# Reading an antibody interface with a DUF600 protein, swap by swap

The target is a DUF600 domain-containing protein from Pseudomonadota: MEEQLRILNELSRILHFSTEIAYNSAHLVYKFNPDEQWYSFSAWYEKNHQNYSPNNFDKISNEAQELCKELHNEMQAHTGGDWRKFVLTLNEKGEAKTQFIYDIQSCMDEFKDD

The starting binder is an antibody Fv: VH: QVQLQESGPGLVKPSETLSLTCTVSGFSVSSANLHWVRQAPGKGLEWLGVISKSETLYYNTPFTSRLTISVDTSKNQFSLKLSSVTAADTAVYYCARSRRRALDHWGQGTLVTVSS VL: EIVLTQSPDFQSVTPKEKVTITCRASQSAGKYLHWYQQKPDQSPKLLIKHATELASGIPSRFSGSGSGTDFTLTINSLEAEDAATYYCQQFEKFSATFGQGTKLEIK

Modelled complex:
């Protein structure tokens, strides 16, 4: 429980400080499929109905992905079960919301009618 | 007119980070699915990962802890970082674009040798 | 993951002869099976996409066939410039995978 909260607070801090934009909302998504052998990460900021990338994508993707893996390990071992997708959202007040999705994940829909 | 070109150091020491950049022209990095593929000398092709048009990253699982793909829209570039390299990471590295899941345009490739 | 096994690994061929290369998938690749040509010291080049579709600018002597788990690349009248290594590749599922390659030489 305490380790899970530490990780979530650190993820929130990293997401918040990876932009100079005064966003309406900030978003981080981590999902994976062990049987298909992939994992996926994305982060973006919304302001006035437009999406913006993090200032230092390299830093956030590296640091945040490790924490997302640690979060999954911690929750699987102790508190939250074996989820497949994690969503972190910050609003403009700095309030965090988390979602954990347990359904098997697919990524091929994004490449469907390309 | 569609072109991709890899650039970066050709020699990297063990345990350090391999860093490559792909510069594209004839299209925007933000409008395409962009991949990294490598080929060890005398070996076959190995898919590393992709950054999608939506800037979502997908990585091949063996590289999960070591591989970072990123994009710089202002320079029309995307990049690869591979940390903690060993001799097994010596390869020609290609960037490539996909459409309808086929890799239809490839860069010329750049050899990276991991050696002391 | 979907493992792709090509046959043969190597073939020495006389010009103007017909060449057939096979690719067998460990599970269905649907229609997302592609063929690439790689000449010495060059990057791969897309030949056939979606099992049967000739890529832009590729000579009609190349053709692809098959579905599901068994796929074939055919070169109907081999030219000297066709000496290369040929790879099949699937992108039905992540992670994308390649076959081990088939090297063609001219005798």
């Amino acid at each position: 429980m305490e380790e899970q909260l530490r990780i979530l607070n650190e993820l929130s801090r990293i997401l918040h400080f990876s932009t100079e934009i005064a966003y309406n909302s900030a978003h981080l998504v981590y999902k994976f499929n062990p049987d298909e052998q992939w994992y996926s990460f994305s982060a973006w900021y919304e302001k006035n109905h437009q999406n913006y990338s993090p200032n230092n994508f390299d830093k956030i993707s590296n640091e945040a992905q490790e924490l997302c893996k640690e979060l999954h390990n911690e929750m699987q071992a102790h508190t939250g079960g074996d989820w497949r997708k994690f969503v972190l959202t910050l609003n403009e007040k700095g309030e965090a919301k988390t979602q954990f999705i347990y359904d098997i994940q697919s990524c091929m829909d994004e490449f469907k009618d390309d | 007119q569609v072109q991709l070109q890899e650039s970066g150091p050709g020699l990297v020491k063990p345990s350090e980070t391999l860093s490559l950049t792909c510069t594209v022209s004839g299209f925007s990095v933000s409008s395409a699915n962009l991949h990294w593929v490598r080929q060890a000398p005398g070996k076959g092709l190995e898919w590393l990962g992709v950054i999608s048009k939506s800037e979502t990253l997908y990585y091949n699982t063996p590289f999960t802890s070591r591989l970072t793909i990123s994009v710089d829209t202002s320079k029309n570039q995307f990049s690869l970082k591979l940390s903690s390299v060993t001799a097994a990471d010596t390869a020609v590295y290609y960037c490539a674009r996909s459409r309808r899941r086929a890799l239809d345009h490839w860069g010329q490739g750049t050899l990276v040798t991991v050696s002391s | 993951e979907i493992v792709l096994t090509q046959s043969p690994d190597f073939q020495s061929v006389t010009p103007k002869e017909k060449v057939t290369i096979t690719c067998r998938a460990s599970q269905s690749a649907g229609k997302y099976l592609h063929w690439y040509q790689q000449k010495p010291d060059q990057s791969p080049k897309l030949l056939i996409k979606h099992a049967t579709e000739l890529a832009s600018g590729i000579p009609s002597r190349f053709s692809g066939s098959g579905s599901g788990t068994d796929f074939t690349l055919t070169i109907n009248s081999l030219e000297a410039e066709d000496a290369a290594t040929y790879y099949c590749q699937q992108f039905e599922k992540f992670s994308a995978t390649f076959g081990q390659g088939t090297k063609l030489e001219i005798k």

Binder residues carry H: or L: for the heavy or light chain, and target residues have no prefix. Numbering is sequential along each chain. All complexes here are modeled, so contacts and outcomes are predictions, not measurements.

The site includes a strand, Gln37 to Ser42, that offers backbone hydrogen bonds. Beside it, Trp38, Cys107, Met108 and Phe111 form a hydrophobic patch, with acidic Glu36, Glu110, Asp113 and Asp114 nearby. Each round starts from the best design so far, called the parent sequence.

## Round 1: L:Ser95→Pro

In CDR-L3, L:Ser95 hydrogen-bonds to the backbones of Glu36 and Gln37. What is the verdict on proline here?

Detrimental, by prediction. Proline only grazes both residues. It has neither a hydroxyl nor a backbone NH to donate, which probably costs those bonds.

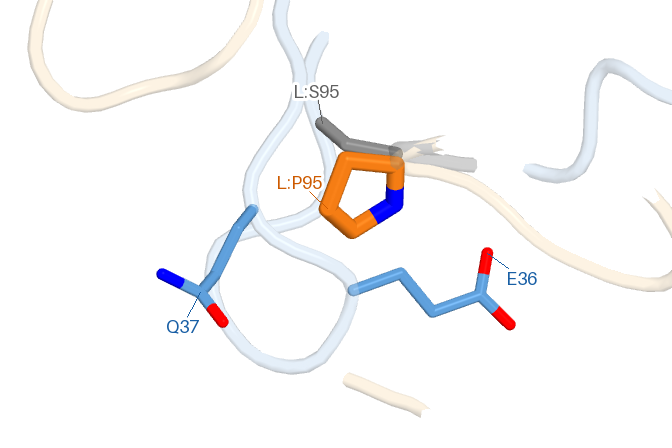
L:Ser95→Pro beside Glu36 and Gln37, with the old side chain gray, the new one orange and target residues blue. These views use one predicted model apiece and draw its polar contacts as dashes; the text counts only contacts that most of the models share.

## Round 2: H:Thr56→Ile

H:Thr56, in CDR-H2, rests against Ser42. Would you call isoleucine beneficial, detrimental or neutral?

Beneficial in the model, so it joins the parent sequence. Isoleucine still meets Ser42, while H:Ser70 gains a hydrogen bond to Asp58 and H:Tyr58 loses one to Glu110. A larger, less polar side chain may fit better, though the contacts offer no clear explanation.

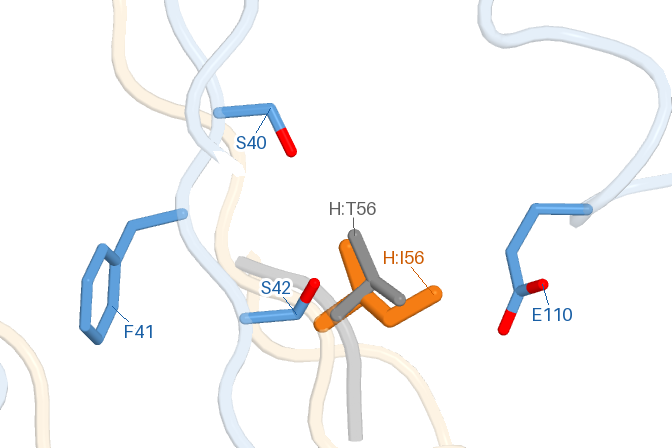
H:Thr56→Ile with Ser40, Phe41, Ser42 and Glu110.

## Round 3: H:Tyr58→Leu

H:Tyr58, also in CDR-H2, lies against Trp38, Ser40, Cys107, Glu110 and Phe111. Is a leucine variant worth pursuing?

No, it is predicted to bind far worse. No reliable pose emerges, so there are no new contacts to read. Leucine plausibly cannot span strand and patch as the broad ring does.

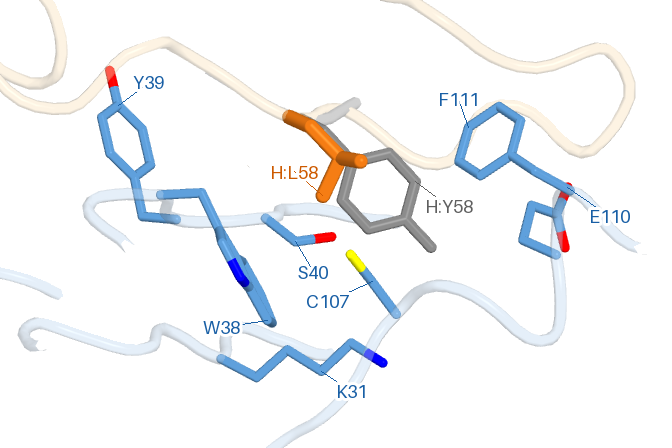
H:Tyr58→Leu laid onto the parent's pose, near Trp38, Ser40, Cys107, Glu110 and Phe111.

## Round 4: H:Glu55→Met + L:Lys93→Arg + L:Phe94→Leu

H:Glu55 in CDR-H2 hydrogen-bonds to Ser53. In CDR-L3, L:Lys93 brushes Glu36 and Met108, and L:Phe94 covers the hydrophobic patch. Would this triple swap bind less well than the parent sequence?

No, it is expected to bind far better, and all three swaps carry forward. L:Arg93 forms a salt bridge with Glu36, L:Leu94 keeps the patch contacts, and H:Met55 has no lasting partner. The backbones of H:Phe63 and H:Ser65 gain bonds to Tyr39, the latter also to Gln65. Meanwhile H:Ile51 leaves Phe57, H:Ile56 eases off Ser42, and H:Leu57 loses its bond to Phe41.

The salt bridge plausibly helps on this acidic surface, but no single swap can take the credit.

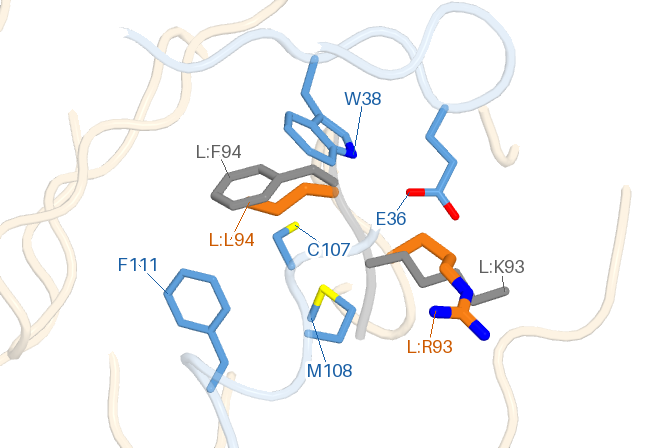
L:Lys93→Arg + L:Phe94→Leu with Glu36, Trp38, Cys107, Met108 and Phe111.

## Round 5: H:Ile56→Val

H:Ile56 now only skims Ser40, Ser42 and Glu110. Is binding tighter or looser with valine?

Far looser, the model predicts. Valine settles against Ser42 and Glu110, but the backbone bonds from H:Phe63 and H:Ser65 disappear. Isoleucine has now beaten two smaller residues, so its bulk may help position the heavy chain. Its direct contacts do not explain so large an effect.

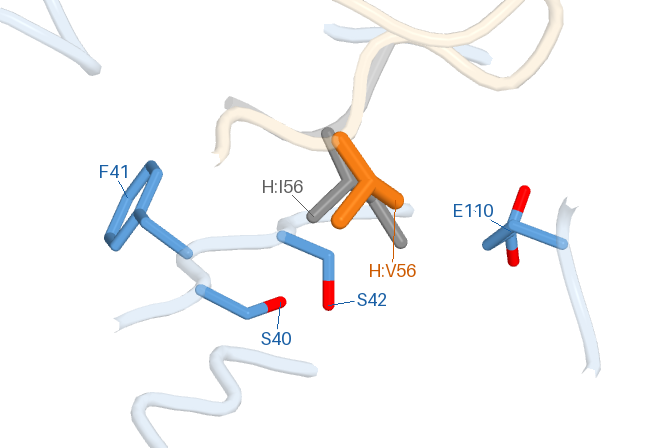
H:Ile56→Val near Ser40, Ser42 and Glu110, with the old binder laid onto the new pose.

## Round 6: H:Tyr59→Pro

H:Tyr59 in CDR-H2 leans on Tyr39 and pairs with it backbone to backbone. What is your verdict on proline?

The prediction is strongly detrimental. Proline holds no steady contact, the binder shifts, and H:Thr61 loses Gln37, although H:Met55 reaches Trp44 and Asn51. Proline lacks an amide hydrogen and restricts the backbone, so it likely breaks the strand pairing.

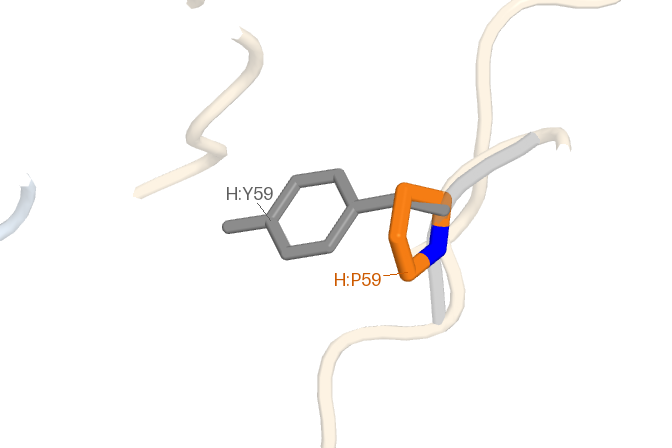
H:Tyr59→Pro, with the old binder laid onto the new pose and no target residue near enough to draw.

## Round 7: H:Tyr58→Ala

H:Tyr58 still reaches from Trp38 and Ser40 to Cys107, Glu110 and Phe111. Which word fits alanine: beneficial, detrimental or neutral?

Detrimental, by a large computed margin. Alanine keeps only Trp38. The pose changes, bringing H:Ile56 onto the patch and breaking the backbone bonds to Tyr39 and Ser40. The binder seems to slide into the space the ring vacates.

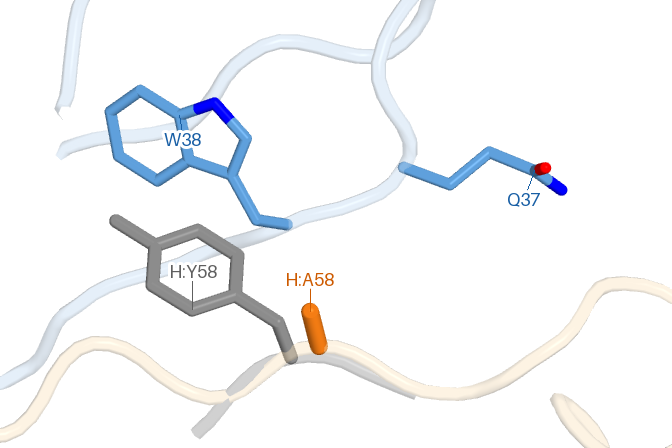
H:Tyr58→Ala beside Gln37 and Trp38, with the old binder laid onto the new pose.

## Round 8: H:Arg101→Ser

In CDR-H3, H:Arg101 presses against Met108 and Phe111 and hydrogen-bonds to the Phe111 backbone. Is serine worth pursuing for binding?

No, predicted binding is worse. Serine makes a backbone bond to Phe111, but the packing is gone, and L:Leu94 also loses Phe111. A new salt bridge from L:Glu92 to Lys112 does not compensate. Arginine's long side chain probably helps cover the patch.

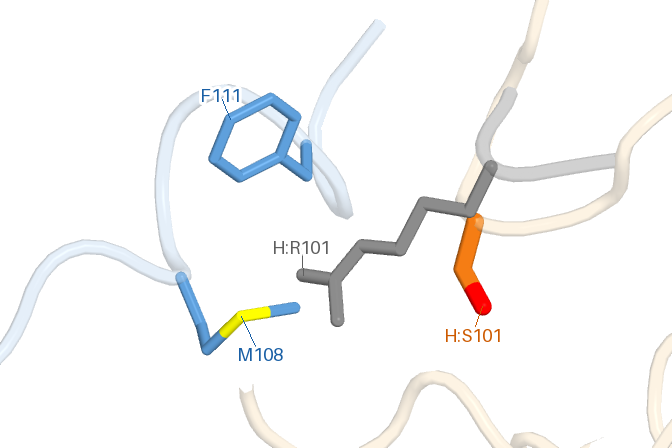
H:Arg101→Ser with Met108 and Phe111.

## Round 9: H:Tyr58→Leu

Leucine returns, now in the parent sequence from round 4, where H:Tyr58 contacts Trp38, Ser40, Cys107, Glu110 and Phe111. Would this variant bind less well?

Yes, far less well in the model. Leucine reaches Trp38, Cys107 and Phe111, but the binder moves and loses its backbone bonds to Tyr39 and Ser40. Hydrophobicity alone appears insufficient without tyrosine's shape and reach.

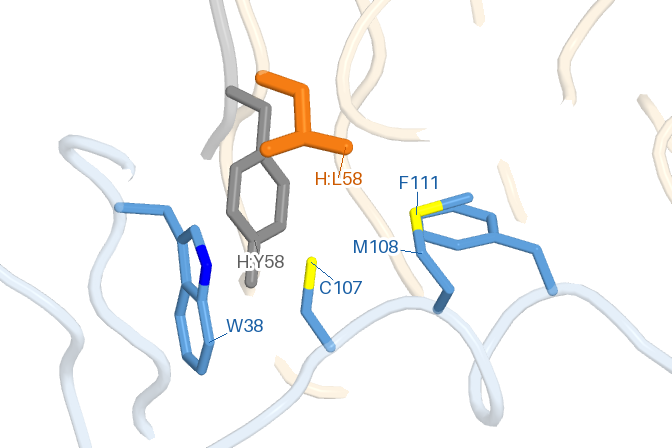
H:Tyr58→Leu among Trp38, Cys107, Met108 and Phe111, with the old binder laid onto the new pose.

## Round 10: H:Tyr58→Leu + L:Thr52→Ser + L:Leu94→Phe

H:Tyr58 and L:Leu94 share Trp38, Cys107 and Phe111, while L:Thr52 in CDR-L2 has no steady partner. Tighter or looser after all three swaps?

Much looser, by prediction. In a shifted pose, H:Leu58 meets Cys107 and Phe111, L:Phe94 meets only Trp38, and L:Ser52 stays unengaged. Backbone bonds to Gln37 and Tyr39 are lost. Removing the tyrosine is the likely cause, given round 9, and the accompanying swaps fail to rescue it.

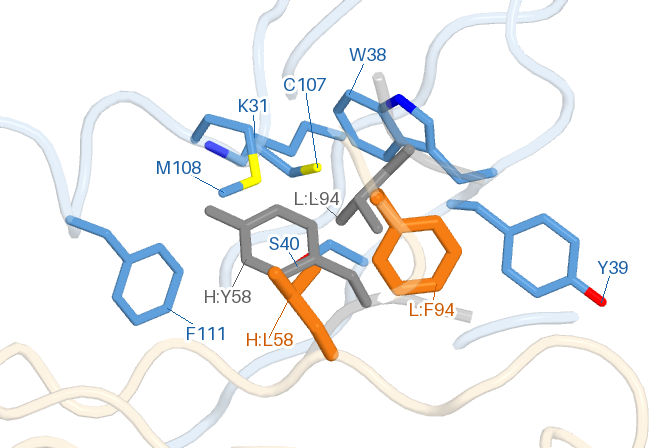
H:Tyr58→Leu + L:Leu94→Phe with Trp38, Ser40, Cys107, Met108 and Phe111.

## Round 11: L:Leu94→Ile

L:Leu94 sits against Trp38, Cys107, Met108 and Phe111. What is the verdict on its isomer, isoleucine?

Detrimental, according to the model. Isoleucine touches the same residues, so the contacts leave the result unexplained. Branching closer to the backbone may make it a less comfortable fit.

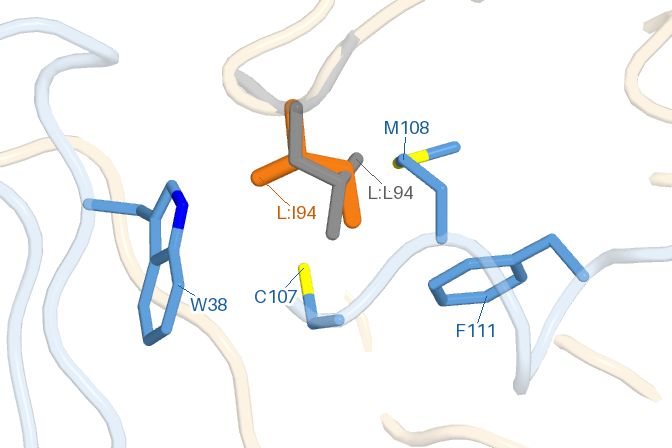
L:Leu94→Ile with Trp38, Cys107, Met108 and Phe111.

## Round 12: L:Phe91→His

L:Phe91, in CDR-L3, rests on Met108 and Phe111. Is histidine beneficial, detrimental or neutral?

About neutral in the prediction, and the parent sequence stands. Histidine only brushes Met108, while H:Tyr58 regains its hydrogen bond to Glu110. Either these changes offset each other or the lost packing may matter little.

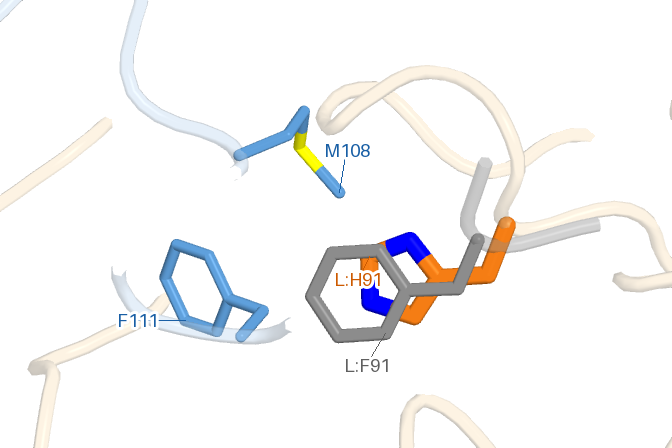
L:Phe91→His beside Met108 and Phe111.

## Round 13: L:Leu94→Asn

Asparagine is close in size to L:Leu94, which lies on the hydrophobic patch. Is this variant worth pursuing?

No, it is expected to bind far worse, and the model finds no dependable pose. A polar amide probably gives up water here without finding good hydrogen-bond partners in return.

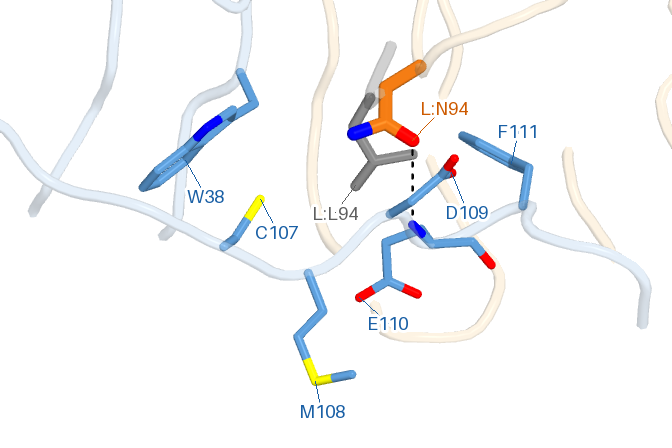
L:Leu94→Asn near Trp38, Cys107, Met108 and Phe111.

## Round 14: H:Val50→Phe + H:Arg100→Lys + L:Phe91→Val

H:Val50 in CDR-H2 contacts Phe111, H:Arg100 in CDR-H3 grazes Asp113 and Asp114, and L:Phe91 meets Met108 and Phe111. Would swapping all three weaken binding?

Yes, predicted binding is far weaker. H:Phe50 keeps Phe111 and H:Lys100 engages Asp114, but L:Val91 has no stable contact. H:Asn33, H:Ser52 and H:Tyr58 all lose Phe111. The new ring may crowd them away, though the three swaps' effects cannot be separated.

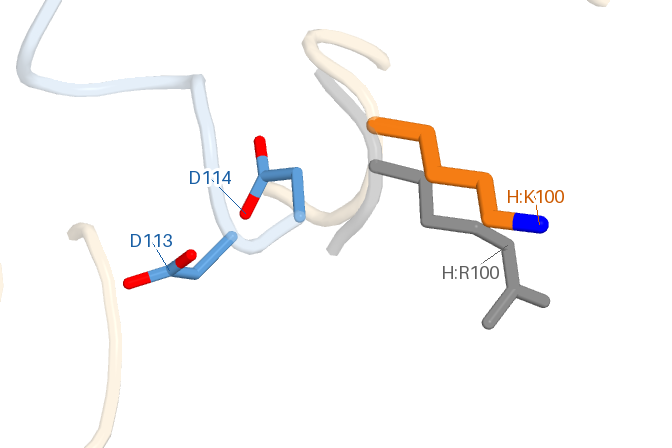
H:Arg100→Lys with Asp113 and Asp114.

## Round 15: L:Ser95→Leu

L:Ser95 still bonds to the backbones of Glu36 and Gln37. Does leucine make binding tighter or looser?

Looser, as computed. Like proline, leucine only skims both residues. H:Leu57 regains its bond to Phe41, but H:Phe63 and H:Ser65 lose their backbone bonds. Since leucine retains a backbone NH, serine's small size and hydroxyl are the likelier advantage over both replacements.

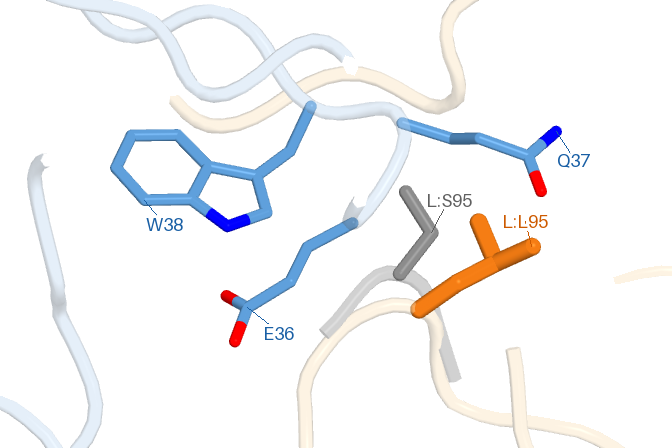
L:Ser95→Leu beside Glu36, Gln37 and Trp38.

## Round 16: H:Asn33→Met

H:Asn33, in CDR-H1, lies against Phe111. What is your verdict on methionine?

Roughly neutral by prediction, so asparagine stays. Methionine touches Phe111 and Asp114, and H:Lys53 and H:Tyr58 gain hydrogen bonds to the Lys112 backbone and Lys31, respectively. Added contacts need not improve a design, and this position may simply be tolerant.

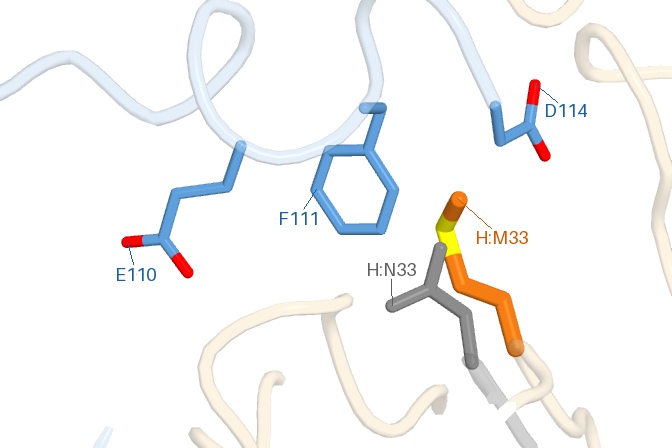
H:Asn33→Met with Glu110, Phe111 and Asp114.

## What this target wants from a binder

The best design comes from round 4 and carries H:Glu55→Met + H:Thr56→Ile + L:Lys93→Arg + L:Phe94→Leu. Its interface is confidently modeled, and it is predicted to bind far better than the start.

Its sequence is: VH: QVQLQESGPGLVKPSETLSLTCTVSGFSVSSANLHWVRQAPGKGLEWLGVISKSMILYYNTPFTSRLTISVDTSKNQFSLKLSSVTAADTAVYYCARSRRRALDHWGQGTLVTVSS VL: EIVLTQSPDFQSVTPKEKVTITCRASQSAGKYLHWYQQKPDQSPKLLIKHATELASGIPSRFSGSGSGTDFTLTINSLEAEDAATYYCQQFERLSATFGQGTKLEIK

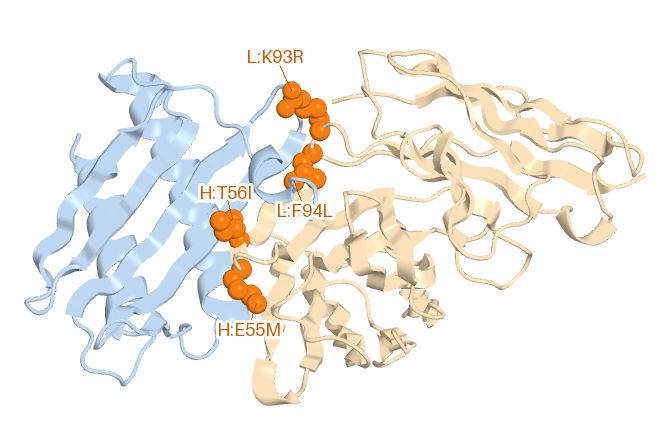
The whole final complex, with the target pale blue, the binder pale orange and side chains that differ from the start as orange spheres.

The predictions favor a binder that covers the hydrophobic patch while staying paired with the neighboring strand. On the patch, they prefer tyrosine's broad ring at H:58, nonpolar leucine over isoleucine or asparagine at L:94, and long arginine over serine at H:101.

Along the strand, they favor intact backbone bonds from H:Leu57, H:Tyr59 and framework H:Thr61, with small, polar serine at L:95 and isoleucine over smaller residues at H:56. At the acidic rim, the best model pairs L:Arg93 with Glu36, L:Lys31 with Asp113 and H:Lys53 with Asp114, though no round tests these salt bridges alone.

Histidine at L:91 and methionine at H:33 appear tolerated without gain. The predictions argue against proline at H:59 or L:95, bulk at L:95, a polar residue at L:94, and trading the H:Tyr58 ring for a smaller aliphatic side chain.